# Designing a minibinder against a thioesterase domain-containing protein

The target is a thioesterase domain-containing protein from Halioxenophilus aromaticivorans.

Target sequence: MVVGVVEDWFSEALNWSFQEMHLEHKLGVPTVSIECQFQSACRIGDTIDFSLTLAHLGNSSCTVHIVAQCQDRPVFDTKNILVLTELSAEALVSRPFPESYREKMKPYLEG

Starting binder: PNVIIIQDEDTIRIIFYYDPSDSLEEILQIRDEYLLLAMSRLPGPNYIKSHLHEDYVEIFARR

The predicted pose of the binder on its target:
Amino acid sequence: MVVGVVEDWFSEALNWSFQEMHLEHKLGVPTVSIECQFQSACRIGDTIDFSLTLAHLGNSSCTVHIVAQCQDRPVFDTKNILVLTELSAEALVSRPFPESYREKMKPYLEG
Amino acid sequence: PNVIIIQDEDTIRIIFYYDPSDSLEEILQIRDEYLLLAMSRLPGPNYIKSHLHEDYVEIFARR
Repeated sequence: MVVGVVEDWFSEALNWSFQEMHLEHKLGVPTVSIECQFQSACRIGDTIDFSLTLAHLGNSSCTVHIVAQCQDRPVFDTKNILVLTELSAEALVSRPFPESYREKMKPYLEG
Repeated sequence: PNVIIIQDEDTIRIIFYYDPSDSLEEILQIRDEYLLLAMSRLPGPNYIKSHLHEDYVEIFARR
């Protein structure tokens, strides 16, 4: 669910699909840190609304802040750190976000 | 794999050590398996976190 929200954000807000990132750039954005607060449950059939902002934007990493709500009732709040990495590397090998994509990410910064 | 699990009534902490030369994909898959284990042993947590460090992964859950 959270992975789908991040994937949709990359595709729609950044115009950078995971397919393009993986196949053409040989990069990925694995999640290296998770901090999640659970607040309430939704019923089956309820609509869950997600908001995504950036708590932090670094050279090769970002902290996505995702809040899930069900009809204005909070469901969960999570902060996940993603690192732009080379797909074929055995260990974490980070790469800086390309400047064109970084510029598209900046409007999502909190604060 | 070297694993430390510390659990009481309200919390569970799992630390597993890995070789930094291990595949990142494998490390994160093991992380996900331990996240599920933590939620299985401490059902319905109010808070969960995980952090990747240089040679270990920490997982913590609290009621």

All structures and outcomes here are computed predictions, untested by experiment.

## Candidate 1

Q: The starting binder is our template, meaning the best design so far. Its Arg31 hydrogen-bonds to the backbone of target Thr31, Leu35 grazes target Ile34, and Tyr47 hydrogen-bonds to target Glu35 while lying against Gln37. Does Arg31Ala/Leu35Phe/Tyr47Leu improve predicted affinity?

A: No, predicted affinity drops sharply. The binder cannot be placed reliably on the target. Losing the polar groups of binder Arg31 and Tyr47 may contribute, but no single replacement can be blamed.

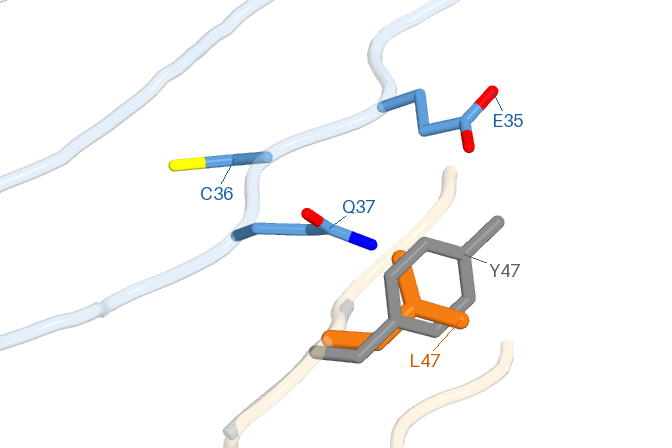
Tyr47Leu near target Glu35, Cys36 and Gln37, with the old side chain gray, the new one orange and target residues blue. Each close-up shows one of several predicted models, with close polar atoms joined by dashes; only those that persist from model to model count as bonds in the text.

## Candidate 2

Q: Binder Leu24 rests on target Pro30, and binder Asn46 makes backbone hydrogen bonds with target Gln37 and Phe38. What happens to modelled binding with Leu24Phe/Asn46Asp?

A: Modelled binding stays about level, so the template stands. Phe24 keeps its contact, reaches target Leu92 and bonds to Glu90 backbone to backbone, while Asp46 preserves the existing bonds. Extra contacts need not bring a gain.

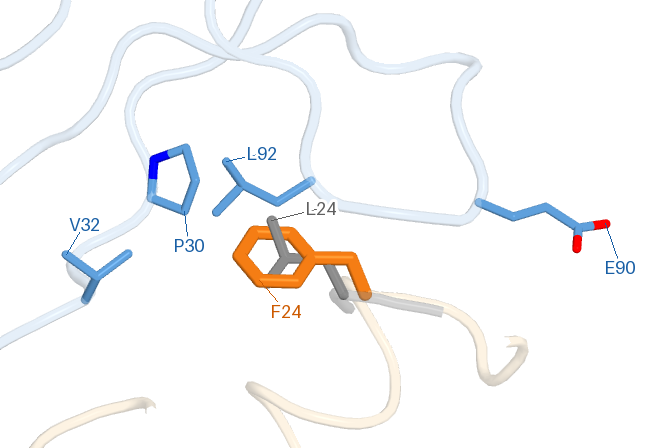
Leu24Phe near target Pro30, Val32, Glu90 and Leu92.

## Candidate 3

Q: Binder Ser23 and Pro45 brush target Glu90 and Phe38, respectively. Binder Ile48 pairs backbones with target Cys36 and leans on Phe38. Judge Ser23Gly/Pro45Gly/Ile48Ala: does predicted binding drop?

A: No, it holds steady, and the template is unchanged. The glycines make no lasting contact and Ala48 keeps only the backbone pairing, while binder Arg31 settles against target Ile34. The pairing needs no large side chain, which may explain the tolerance.

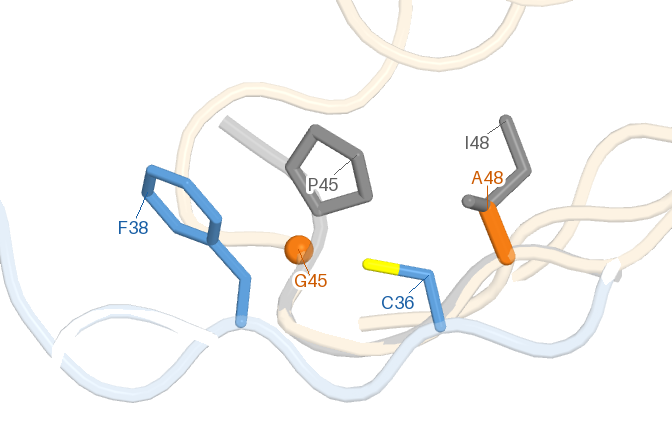
Ile48Ala and Pro45Gly near target Cys36 and Phe38.

## Candidate 4

Q: Leu35, on the binder's helix, only grazes target Ile34, and Asn46, on its third strand, bonds with target Gln37 and Phe38. Compared with the template, does Leu35Met/Asn46Gly have improved predicted binding?

A: Yes, predicted binding improves, and this becomes the template. Binder Met35 and Arg31 now lie against target Ile34, and binder Pro45 meets target Gln39. Gly46 keeps the bond with target Phe38. Flexible methionine may reach the hydrophobic surface better, and glycine may let the neighbouring loop settle.

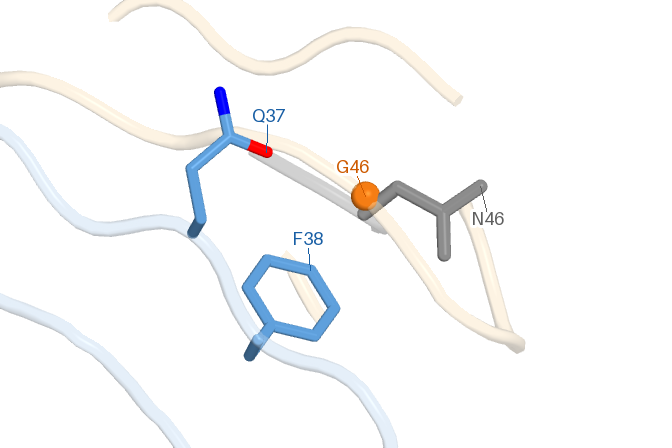
Asn46Gly near target Gln37 and Phe38.

## Candidate 5

Q: Binder Leu24 sits on target Pro30, and binder Gly44, in a loop, skims target Phe38. Does Leu24Tyr/Gly44Arg hurt or help predicted binding?

A: It hurts, so the template stays. Tyr24 touches target Pro30 and Leu92, but Arg44 finds no stable partner. Binder Pro45 trades target Gln39 for Phe38, and binder Arg31 leaves target Ile34. The loop may need glycine's flexibility.

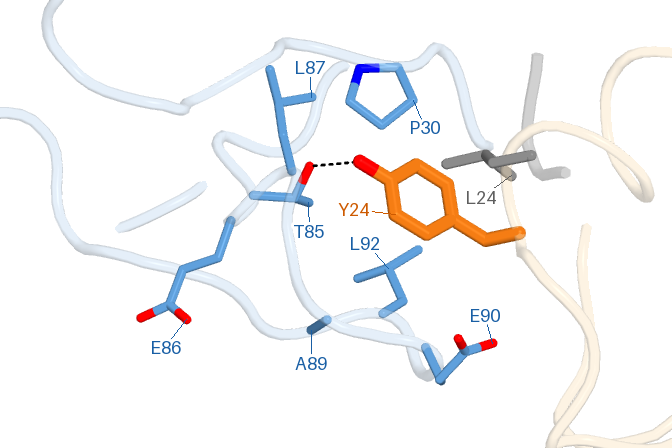
Leu24Tyr with target residues including Pro30, Glu90 and Leu92.

## Candidate 6

Q: Binder Leu24 contacts target Pro30. Binder Ser50 and Leu52 pair backbones with target Ile34 and Val32, respectively, and the leucine also rests against its partner. Does Leu24Met/Ser50Ala/Leu52Phe improve computed affinity?

A: No, computed affinity drops. The strand contacts survive and binder His51 gains target Glu35, but Met24 leaves target Pro30 for Leu92. That shift may loosen the start of the binder's helix.

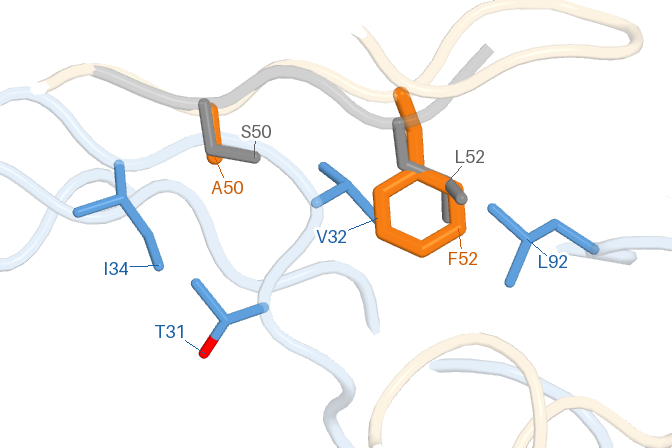
Ser50Ala and Leu52Phe near target Thr31, Val32, Ile34 and Leu92.

## Candidate 7

Q: Binder Arg31 bonds to target Thr31 and lies along Ile34, while binder Leu52 holds target Val32. What happens to predicted binding with Arg31Ser/Leu52Val?

A: Binding is predicted to deteriorate greatly, and no dependable arrangement of the complex emerges. Serine is probably too short to do arginine's job, though the smaller valine may also contribute.

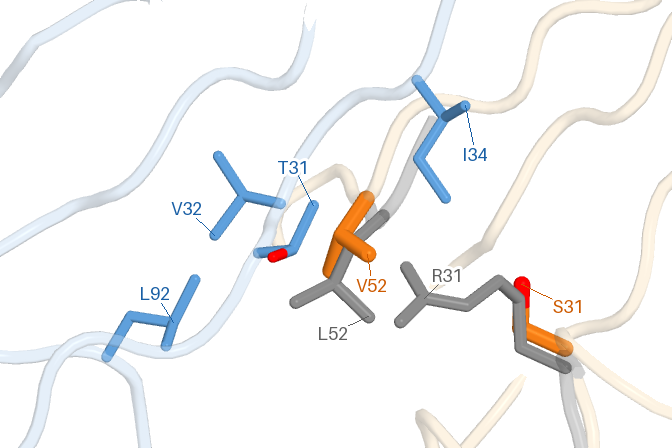
Leu52Val and Arg31Ser near target Thr31, Val32, Ile34 and Leu92.

## Candidate 8

Q: Binder Leu28 touches target Pro30, binder Lys49 touches target Glu35, and binder Arg62 has no regular target partner. Judge Leu28Ile/Lys49Asp/Arg62Lys: does modelled binding drop?

A: No, it holds steady, and the template remains. Ile28 only brushes target Pro30 and Thr31, and Lys62 stays unengaged. Asp49 still meets target Glu35 despite their like charges. Binder Tyr47 and His51 gain packing against that glutamate, and Tyr47 against target Cys36, perhaps offsetting any cost.

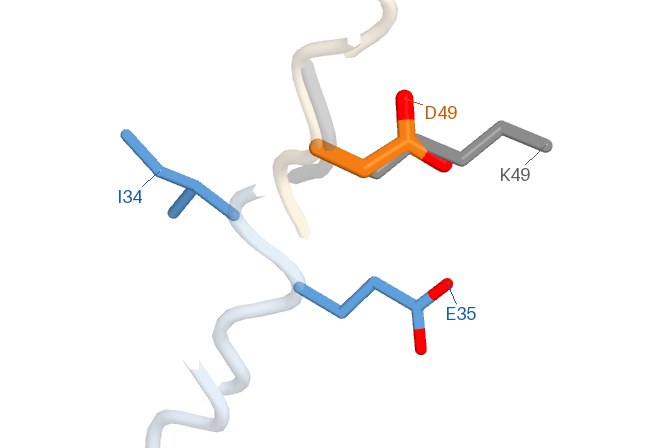
Lys49Asp near target Ile34 and Glu35.

## Candidate 9

Q: Binder Ser50 pairs backbones with target Ile34, while binder Arg62 makes no lasting contact. Compared with the template, does Ser50Thr/Arg62Lys have improved predicted binding?

A: No, predicted binding declines. Thr50 now presses on target Ile34, and binder Arg31 loses its place there. Lys62 remains unengaged and also appears in the neutral candidate 8, so the likelier cause is threonine's extra methyl group crowding the arginine.

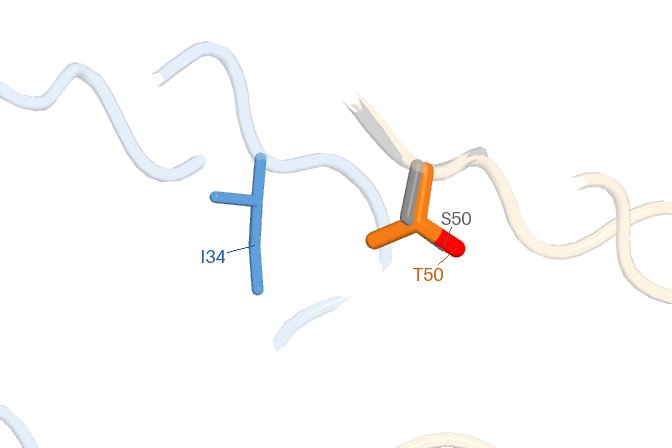
Ser50Thr beside target Ile34.

## Candidate 10

Q: Binder Leu28 rests on target Pro30, and binder Gly46 pairs backbones with target Phe38. Does Leu28Ile/Gly46Asn hurt or help computed binding?

A: It hurts. Asn46 regains the bond to target Gln37 and binder Tyr47 packs against target Glu35, but binder Pro45 loses target Gln39, and Ile28 merely skims target Thr31. Since Ile28 is tolerated in candidate 8, glycine seems to suit position 46 better than asparagine.

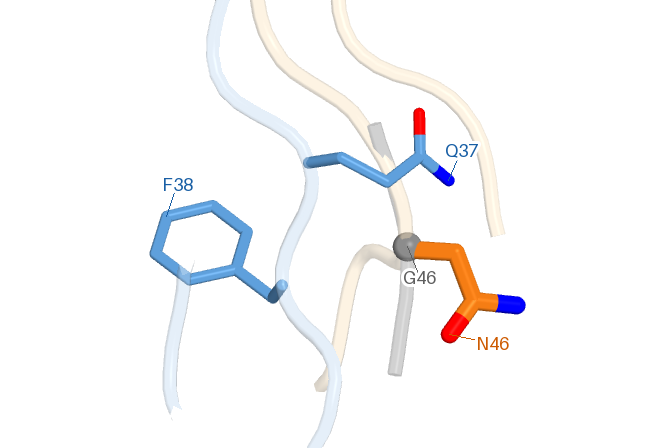
Gly46Asn near target Gln37 and Phe38.

## Candidate 11

Q: Binder Gly46, Ile48 and Leu52 pair backbones with target Phe38, Cys36 and Val32, respectively, with the isoleucine also touching Phe38 and the leucine Val32. Does Gly46Pro/Ile48Val/Leu52Tyr improve predicted affinity?

A: No, predicted affinity is steady, so the template stays. The pairing persists. Val48 loses target Phe38, but binder Pro45 and Pro46 now cover that ring, possibly compensating. Pro46 also bonds to target Gln37, Tyr52 reaches target Leu92, and binder Tyr47 leans on target Glu35.

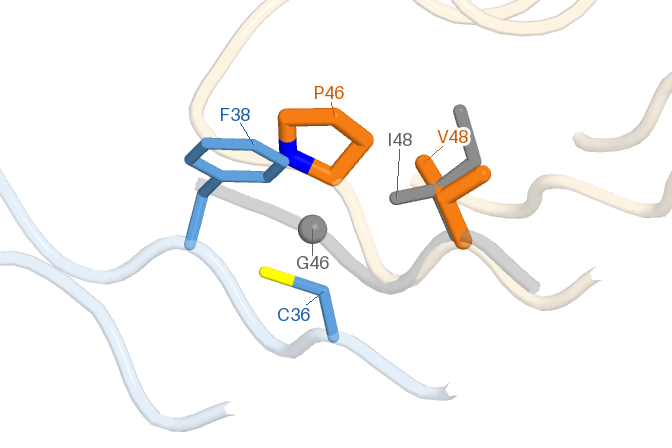
Ile48Val and Gly46Pro near target Cys36 and Phe38.

## Candidate 12

Q: Binder Pro45 lies against target Gln39, and binder His51 hydrogen-bonds to target Ser33. What happens to modelled binding with Pro45Glu/His51Trp?

A: Modelled binding deteriorates. Glu45 keeps its contact. Trp51 covers target Ser33 and Ile81 without the hydrogen bond, and binder Tyr47 replaces Lys49 in packing against target Glu35. Bulk may be a poor substitute for histidine's polar bond, though losing proline's rigidity could also matter.

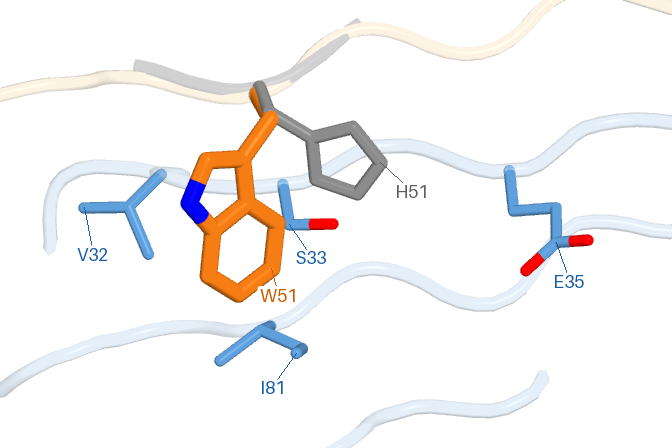
His51Trp near target Val32, Ser33, Glu35 and Ile81.

## Candidate 13

Q: Binder Leu24 touches target Pro30, binder Arg31 engages target Thr31 and Ile34, and binder Leu52 holds target Val32. Judge Leu24Lys/Arg31Leu/Leu52Phe: does predicted binding drop?

A: Yes, it drops steeply, leaving the binder's placement uncertain. Leucine cannot supply arginine's side-chain hydrogen bond, a plausible cause that this candidate does not isolate.

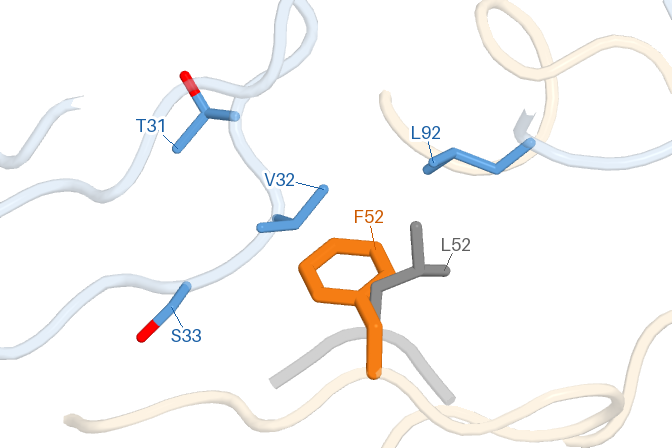
Leu52Phe, laid onto the template's pose, near target Thr31, Val32, Ser33 and Leu92.

## Candidate 14

Q: Binder Pro20 grazes target Glu90, binder Ile48 engages target Cys36 and Phe38, and binder Arg62 has no stable contact. Compared with the template, does Pro20Leu/Ile48Gln/Arg62Met have improved computed binding?

A: No, computed binding declines. The contacts are essentially unchanged and do not explain it. One possibility is that polar glutamine suits the ring of target Phe38 poorly.

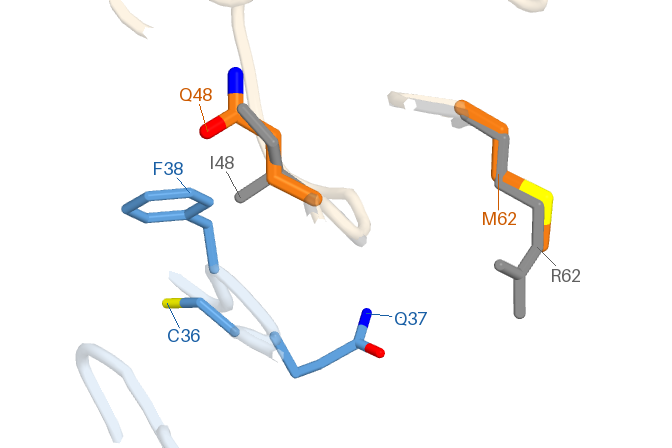
Ile48Gln and Arg62Met with target Cys36, Gln37 and Phe38.

## Candidate 15

Q: Binder Pro20 skims target Glu90, while binder Arg31 bonds to the backbone of target Thr31 and rests on Ile34. Does Pro20Ala/Arg31Lys hurt or help predicted binding?

A: It hurts badly. Ala20 has no lasting contact, and Lys31 only brushes target Thr31 and Ile34, without the hydrogen bond. Positive charge alone seems insufficient: arginine's reach and flat guanidinium group probably matter, although Pro20Ala may share the blame.

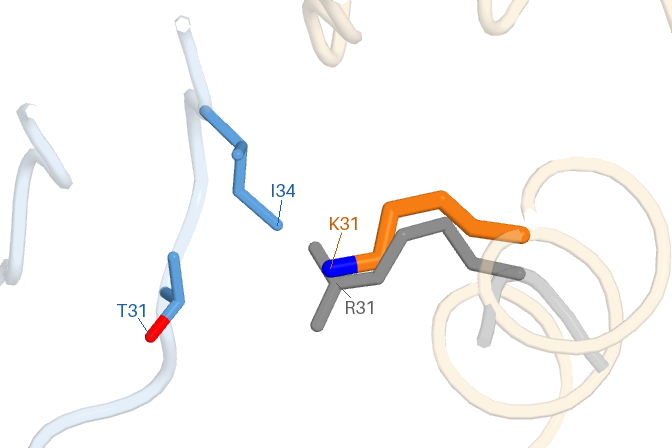
Arg31Lys near target Thr31 and Ile34.

## Candidate 16

Q: On the binder's helix, Leu28 contacts target Pro30 and Met39 contacts target Phe38. Does Leu28Glu/Met39Arg improve predicted affinity?

A: Yes, predicted affinity improves, and both replacements join the template. Glu28 stays against target Pro30 and adds a hydrogen bond to the backbone of Thr31, while Arg39 still lies on target Phe38. Long polar side chains can pack with their stems and bond with their tips. The added bond may explain the gain, but neither replacement is tested alone.

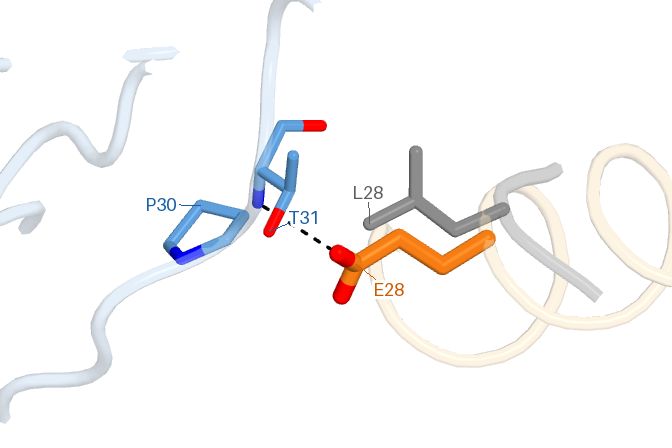
Leu28Glu near target Pro30 and Thr31.

## Candidate 17

Q: Binder Leu24 touches target Pro30, binder Ile48 engages target Cys36 and Phe38, and binder Ser50 pairs with target Ile34. What happens to modelled binding with Leu24Ile/Ile48Met/Ser50Ala?

A: Modelled binding improves, making this the template. Each position keeps its partners, and binder His51 gains target Glu35. That gain and Ala50 also occur in candidate 6, which fares worse, so the contacts explain little. Methionine may fit target Phe38 better while isoleucine preserves the hold on Pro30.

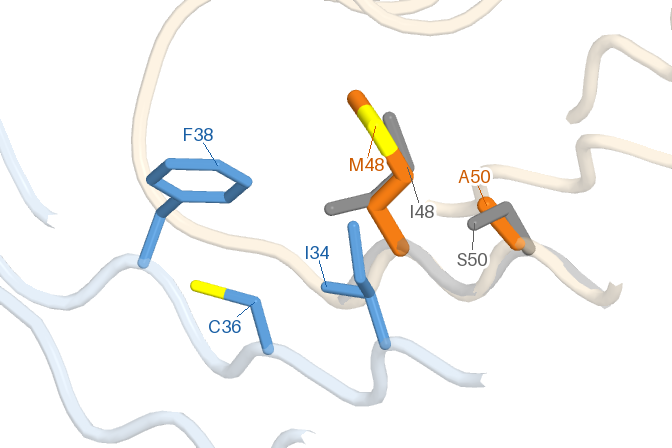
Ile48Met and Ser50Ala near target Ile34, Cys36 and Phe38.

## What this target wants from a binder

Candidate 17 is the best design overall. It carries Leu24Ile/Leu28Glu/Leu35Met/Met39Arg/Asn46Gly/Ile48Met/Ser50Ala, has a confidently modelled interface, and is predicted to bind far better than the starting binder.

Final binder: PNVIIIQDEDTIRIIFYYDPSDSIEEIEQIRDEYMLLARSRLPGPGYMKAHLHEDYVEIFARR

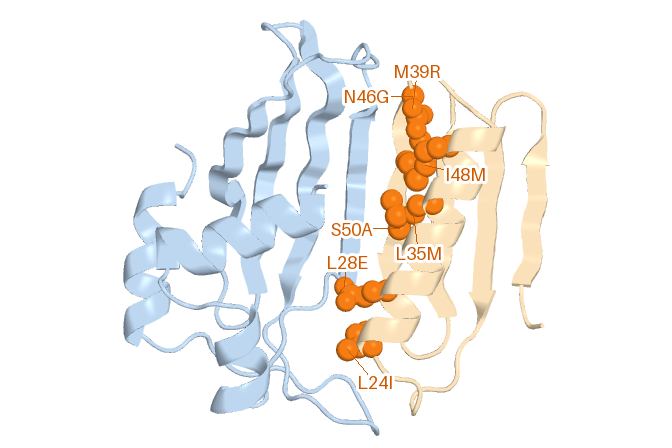
The final complex, with the target pale blue, the binder pale orange and side chains that differ from the start as orange spheres.

The predictions favor a binder strand whose positions 46, 48, 50 and 52 pair backbones with target Phe38, Cys36, Ile34 and Val32. Along it, they favor glycine at 46, a hydrophobic side chain such as methionine at 48, a small one at 50, and leucine at 52. Binder Tyr47 and His51 supply hydrogen bonds to target Glu35 and Ser33.

On the binder's helix, the clearest preference is for Arg31, bonded to the backbone of target Thr31. Every candidate that replaces it fares far worse, although each carries other replacements too. Around it, the predictions favor isoleucine or leucine at 24 against target Pro30, glutamate at 28 reaching target Thr31, methionine at 35 on target Ile34, and arginine at 39 on target Phe38.

Since replacements come in groups, the cautions are inferences. The predictions weigh against replacing binder Arg31, even with lysine, and against arginine at 44, glutamine at 48, threonine at 50 and tryptophan at 51. Reaching out to target Leu92 brings no predicted gain in any candidate that does so.